Side-chain changes in a minibinder against a blue copper domain protein

The target was a blue (type 1) copper domain-containing protein from candidate-phylum bacteria, and the sequence used may represent just one domain of it.

Target sequence: MSTGVLAGPSALPIRAATAASRPTTASAADGSEVGIRGFAFVPSMLTVSVGTTVTWTNRDEEPHTVTSANGDFSSPGLDTDEAFSRKFTAPGTYTYFCALHPHMTATIIVK

The site lay almost entirely on loops and was approached with a helical minibinder of 74 residues.

Starting binder: SKKKMEMYKKAAKLMIEVLEEFLKGNDMKKYFLENIGKFSEEEQEILRSMYESYVPKDDEQAELYANALRNYLQ

The predicted pose of the binder on its target:
């Protein structure tokens, strides 16, 4: 595993309560959404920072997949309203498509 | 729906065969047309839509498509 060592925030007791000064980490909560609808990924190009979790949700009646072009990730078949999430921990450009409809393509840019 | 998921799995199996014919240098359209008739009308509609999306430019793309469908079936 080449890099991307996660400094462990999980050791902290969250209920310790009086985190008297909750850090204003709303902007540090890394999440981004891609919709799958109309046989398209929306948006078709998404730039996120390292550590962002991207969530795809299928809004079509047809099933779709999120399949990386280079083998890095592959969702199961997503029926209507089902979702797939992946945390991106390495910088790079990740091209992906739907395995059932391969002209449906999109890109995640991780910086 | 679960029924559509099952139909897409059947469709994926035929499309893998079609792509394998392309990789052998055979006529993938002929193979597709010779084999689509054994599917239900609803499955044939899915297969025709998939086939139109799956015409590869070259062997590399055909292998990518076939592998993606194999992974979907796993």
């Amino acid at each position: 595993m080449s890099t991307g060592v996660l400094a462990g925030p999980s050791a902290l007791p969250i209920r310790a309560a009086t985190a008297a000064s909750r850090p204003t980490t709303a902007s540090a909560a890394d999440g981004s959404e891609v919709g799958i609808r109309g046989f398209a990924f929306v948006p078709s190009m998404l730039t996120v920072s390292v550590g962002t979790t991207v969530t795809w949700t299928n809004r079509d009646e047809e099933p779709h997949t999120v399949t990386s072009a280079n083998g890095d990730f592959s969702s199961p078949g997503l029926d209507t309203d089902e979702a797939f999430s992946r945390k991106f921990t390495a910088p790079g450009t990740y091209t992906y498509f739907c395995a059932l409809h391969p002209h449906m393509t999109a890109t995640i840019i991780v910086k | 729906s679960k029924k559509k998921m099952e139909m897409y799995k059947k469709a994926a199996k035929l499309m893998i065969e079609v792509l394998e014919e392309f990789l052998k240098g055979n006529d993938m359209k002929k193979y597709f047309l010779e084999n689509i008739g054994k599917f239900s009308e609803e499955e044939q509609e899915i297969l025709r839509s998939m086939y139109e999306s799956y015409v590869p430019k070259d062997d590399e793309q055909a292998e990518l498509y076939a592998n993606a469908l194999r992974n979907y079936l796993q």

On the target, the site combined nonpolar residues (P63, F97, A99, L100, P102) with acidic ones (E61, E62, D79), small polar ones (T65, T67, S74) and two histidines (H101, H103). The binder faced it with its N-terminus, helices 1, 3 and 4, and the loop after helix 3. All structures and changes in binding described here were predicted, and none was measured. Each step made one change to the incumbent, meaning the best design so far, and was judged against it.

1. Y72R, in binder helix 4, left predicted binding about the same. The tyrosine had rested against target T65, G77 and L100. Arginine kept T65, hydrogen-bonded to target T67 and made a backbone hydrogen bond with G77. Elsewhere, binder S1 gained a bond to target T80, while binder L64 lost target A69 and F97. The new polar contacts may have offset the lost packing, and Y72 stayed.

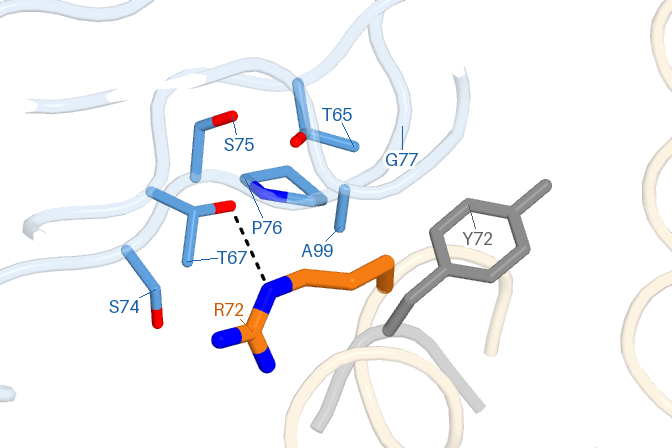
Y72R near target T65, T67 and G77, with the old side chain in gray, the new one in orange and target residues in blue. In every panel, a dashed line is a polar contact in that particular model; the text follows the consensus of the predictions, so the two can differ.

2. Y8L, in helix 1, was predicted to diminish binding sharply and was dropped. Tyrosine had lain against target E62, P63, L100 and H101 and hydrogen-bonded to H101. Leucine reached only P63 and L100, and the binder shifted, with its K4 now touching P63. A shorter aliphatic group apparently served the nonpolar half of this patch but could not span the polar half.

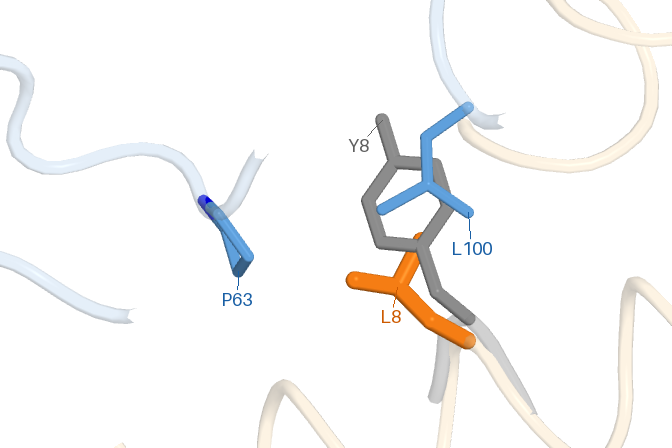
Y8L beside target P63 and L100, with the old binder superimposed on the new pose.

3. S1T, at the binder's N-terminus, was predicted to be harmless but no improvement. The backbone hydrogen bond to target D79 persisted, and another formed with the backbone of target E61. Both used the binder's main chain, which may explain why a similar side chain mattered little. Serine was retained.

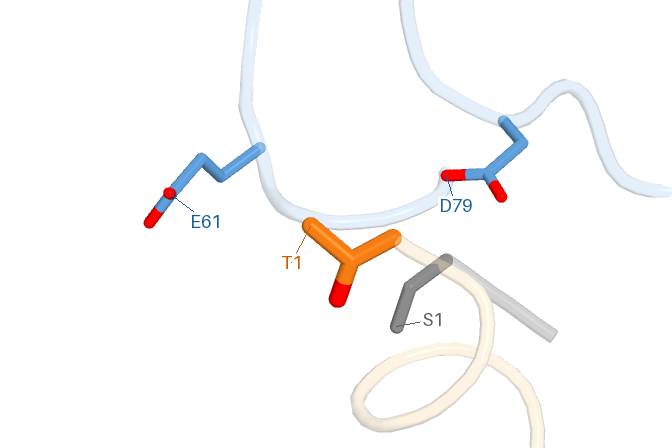
S1T with target E61 and D79.

4. With L69I, in helix 4, predicted binding was essentially unchanged, so leucine remained. It had only grazed target A99 and L100, and isoleucine grazed A99 alone, while binder Y54 picked up contact with L100. Exchanging similar hydrophobic residues at the margin of the interface probably disturbed little.

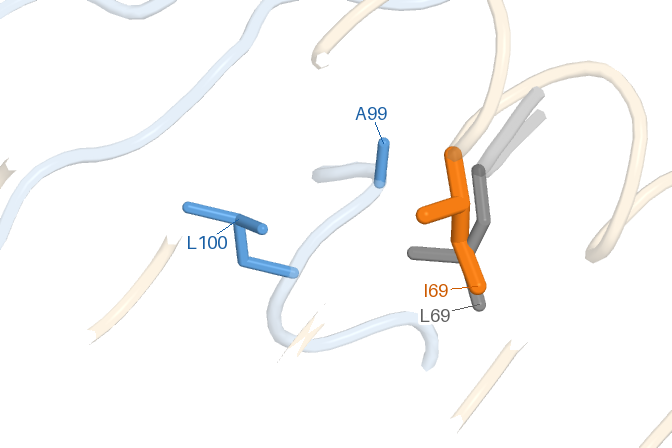
L69I next to target A99 and L100.

5. S1Y was expected to hurt binding and was not kept. The backbone hydrogen bond to target D79 disappeared, and the tyrosine merely brushed that residue. Since threonine had been tolerated, the bulky ring may have prevented the terminus from sitting where its backbone could reach the carboxylate.

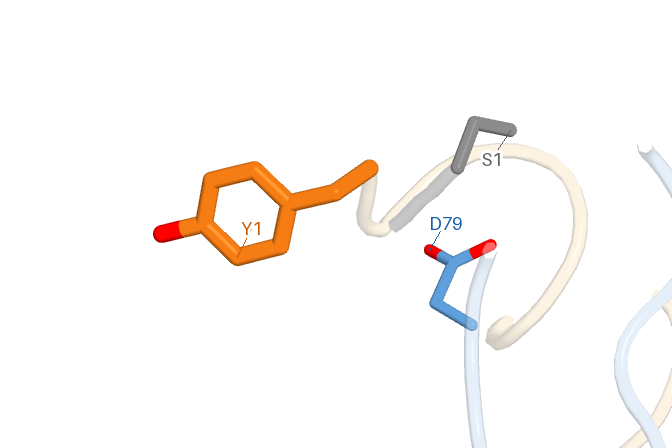
S1Y alongside target D79.

6. Y8I greatly reduced predicted binding, and the incumbent stood. Like leucine, isoleucine held target P63 and L100 but gave up E62 and H101, including the hydrogen bond. Binder M50 also came away from target L100. This suggested again that hydrophobicity alone could not replace the reach and flat face of tyrosine.

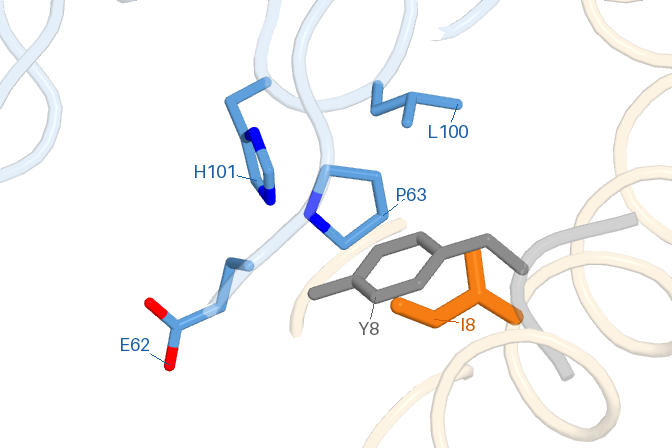
Y8I among target E62, P63, L100 and H101.

7. Y8Q was predicted to be harmful, though less so than the two aliphatic replacements, and was set aside. Glutamine also touched only target P63 and L100, and binder L64 lost target A69. Its amide might have been more comfortable near the polar part of the patch, but the contacts did not explain the milder penalty.

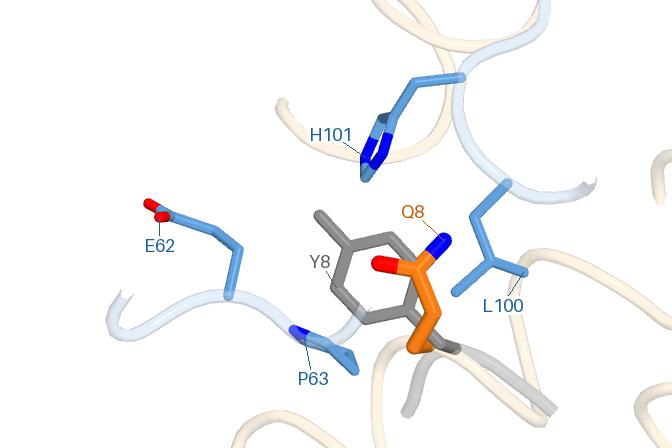
Y8Q with target E62, P63, L100 and H101.

8. L69H diminished predicted binding and was discarded. Histidine made only glancing contact with target A99, much as isoleucine had, while binder L64 lost target A69 and F97. Those same losses had been tolerated in step 1, although new hydrogen bonds accompanied them there. A polar ring may have fitted poorly where an aliphatic residue helped seat helix 4.

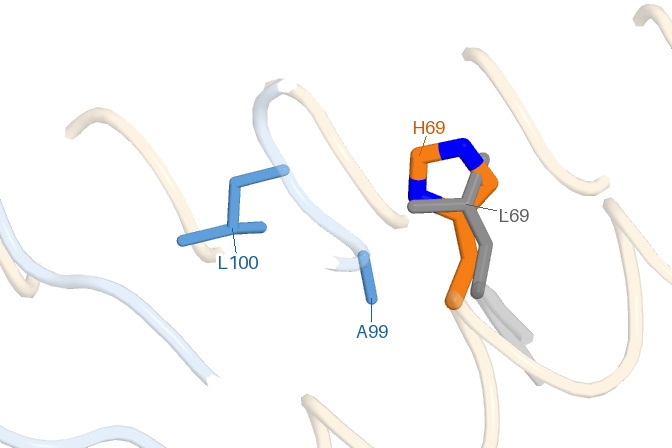
L69H near target A99 and L100.

9. Y65M, also in helix 4, was expected neither to help nor to hurt. The tyrosine had leaned on target P102, whereas methionine found no lasting contact with the target. That ring-to-proline contact therefore seemed to contribute little. With nothing gained, the binder kept Y65.

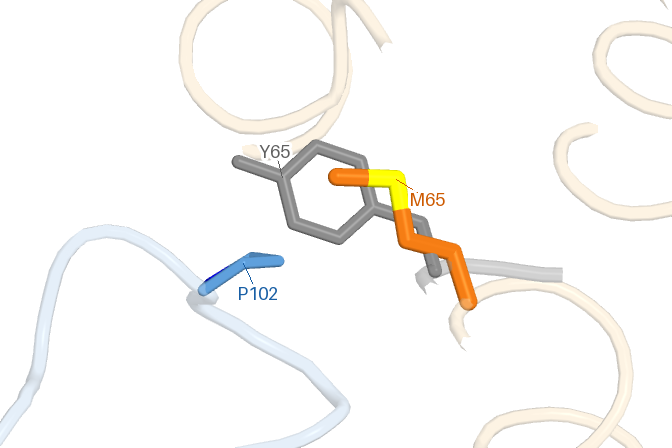
Y65M and target P102.

10. Predicted binding fell steeply with Y8V, so tyrosine stayed. Valine retained target P63 and L100 and lost E62 and H101. Binder S53 gained contact with target H101 and binder Y54 with L100, while binder L64 lost target A69. The gains evidently could not make up for a short, beta-branched residue, a type that also tends to suit helices poorly.

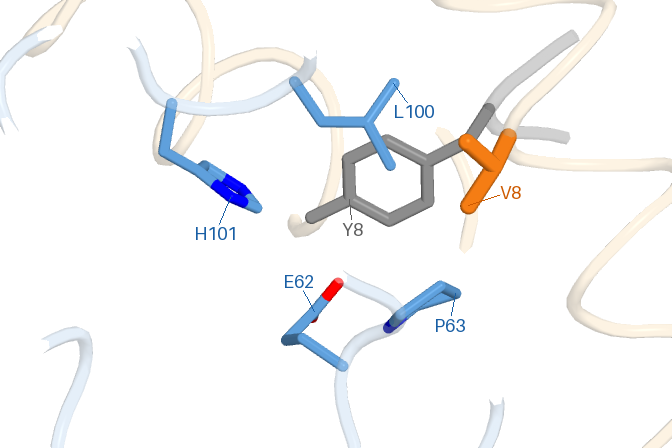
Y8V facing target E62, P63, L100 and H101.

11. S1V made no appreciable difference to predicted binding and was not adopted. Valine preserved the backbone bond to target D79 and added both packing and a backbone bond with target E61. The serine hydroxyl thus appeared dispensable. What the tolerated residues shared was modest size and the bond to D79.

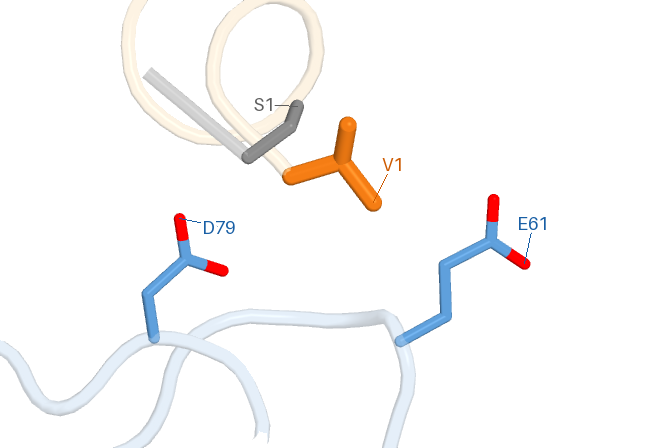
S1V beside target E61 and D79.

12. K4L, in helix 1, was predicted to boost binding, and this design became the incumbent. Lysine had formed a salt bridge with target E62, while leucine lay against target E61 instead. An exposed salt bridge often yields little, because both charges are already well solvated and a flexible lysine must be held still. Leucine may have done better by covering the methylene groups of the glutamate while supporting the helix.

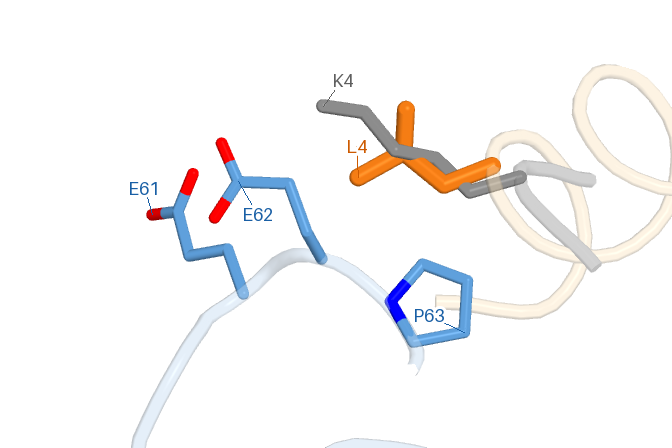
K4L with target E61, E62 and P63.

13. N71E, in helix 4 of the new incumbent, left predicted binding about level. Asparagine had only skimmed target S74, and glutamate hydrogen-bonded to it, while binder Y8 lost contact with target E62. A surface hydrogen bond competes with water, which may be why this one brought no net benefit. N71 was retained.

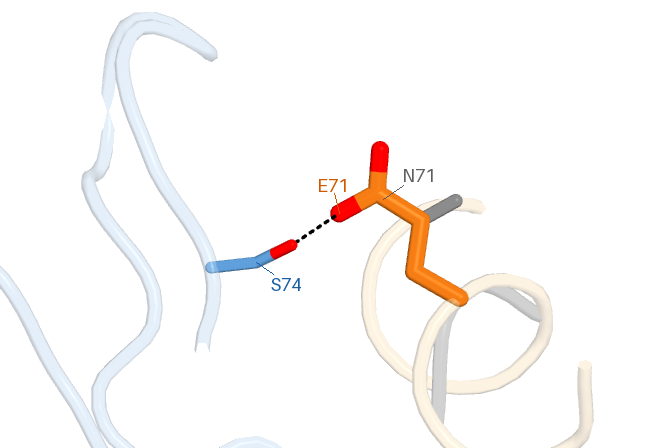
N71E next to target S74.

14. M5Y, in helix 1, was predicted to be neutral, and methionine stayed. Both residues covered target P63, G77 and D79. Binder S1 gained a backbone bond with target E61, binder N71 a hydrogen bond to target S74, and binder Y72 contact with P63, while binder Y65 left target P102. The position seemed to accept either large side chain, and the extra contacts did not translate into a better design.

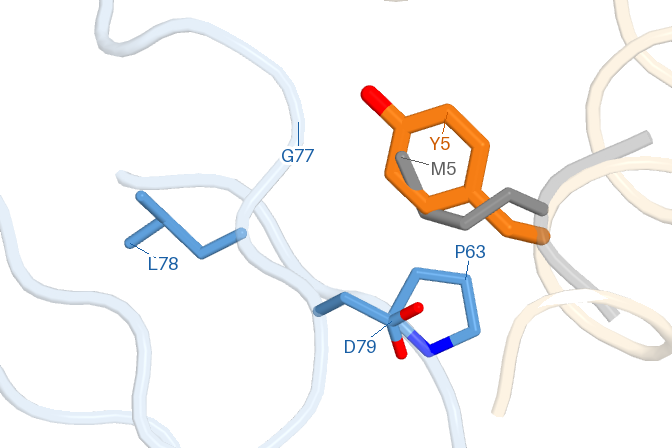
M5Y against target P63, G77, L78 and D79.

15. Y54A, in the loop after helix 3, improved predicted binding and was carried forward with K4L. Tyrosine had hydrogen-bonded to the backbone of target A99 and touched L100 and P102, whereas alanine touched only P102. Its binder neighbor S53 gave up P102 but gained hydrogen bonds to the backbone of target H101 and H103, including a main-chain pairing with H103. Removing the ring plausibly let this segment settle against the target loop. Binder Y8 lost its hydrogen bond to H101 at the same time, suggesting that this bond alone did not account for the value of that tyrosine.

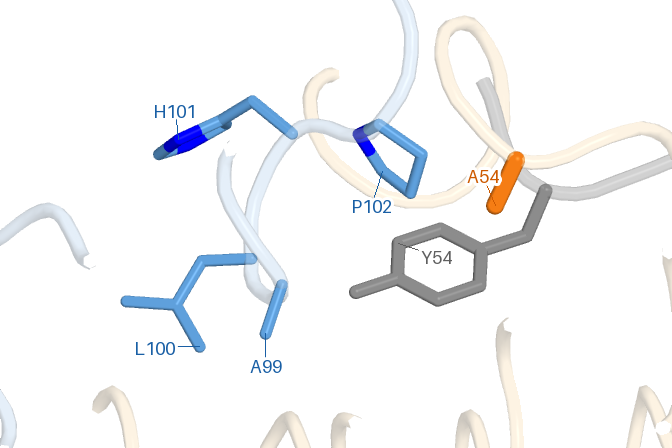
Y54A beside target A99, L100, H101 and P102.

16. A68M, in helix 4, had little effect on predicted binding and was not taken up. Methionine kept the alanine's contacts with target F97 and A99 and extended to T67, while binder Y8 lost its packing against target H101. There seemed to be room for a longer side chain, but no net reward for using it.

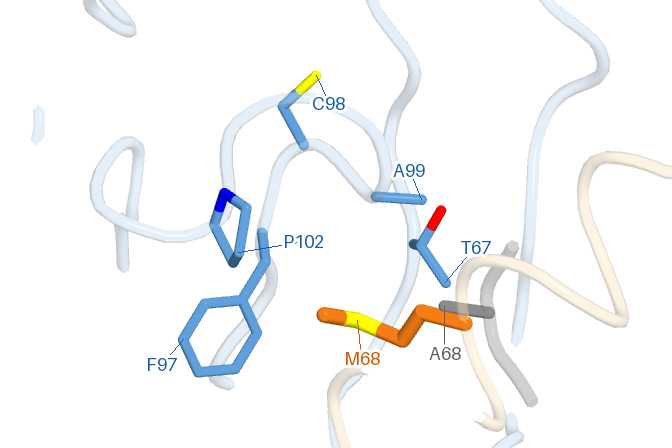
A68M near target T67, F97 and A99.

The best design overall was K4L/Y54A. Its predicted binding was far better than that of the starting binder, and its interface was modelled with confidence.

Final binder: SKKLMEMYKKAAKLMIEVLEEFLKGNDMKKYFLENIGKFSEEEQEILRSMYESAVPKDDEQAELYANALRNYLQ

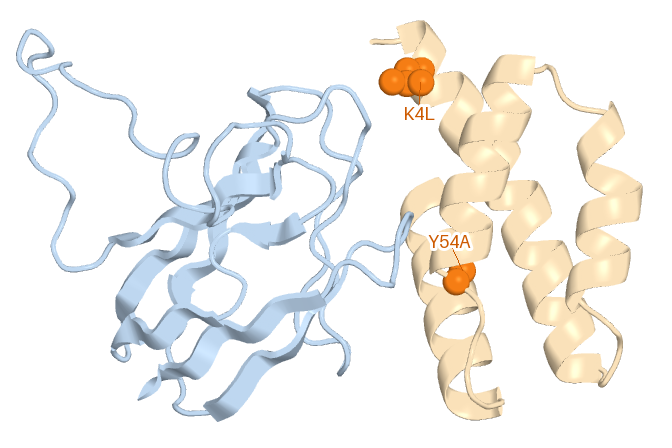
The whole final complex, with the target in pale blue, the binder in pale orange and the K4L/Y54A side chains as orange spheres.

Taken together, the predictions favored tyrosine at binder position 8 most strongly, spanning target E62, P63, L100 and H101. Leucine, isoleucine and valine were very costly there, and glutamine plainly so. They also preferred leucine to lysine at position 4, where it ended up against target E61 and P63, and a small alanine to tyrosine at position 54, with binder S53 bonding to the backbone of target H101 and H103.

Around these positions, binder M5, M50, L64, A68 and Y72 supplied further packing, with tyrosine tolerated at 5, methionine at 68 and arginine at 72. Binder positions 65 and 71 each accepted the one alternative tried, while 50, 53 and 64 were never varied. The predictions favored a compact residue at position 1, with its backbone reaching target D79, and an aliphatic one at 69. They argued against a bulky ring at the N-terminus, histidine at 69 and, above all, trading the tyrosine at 8 for a shorter aliphatic side chain.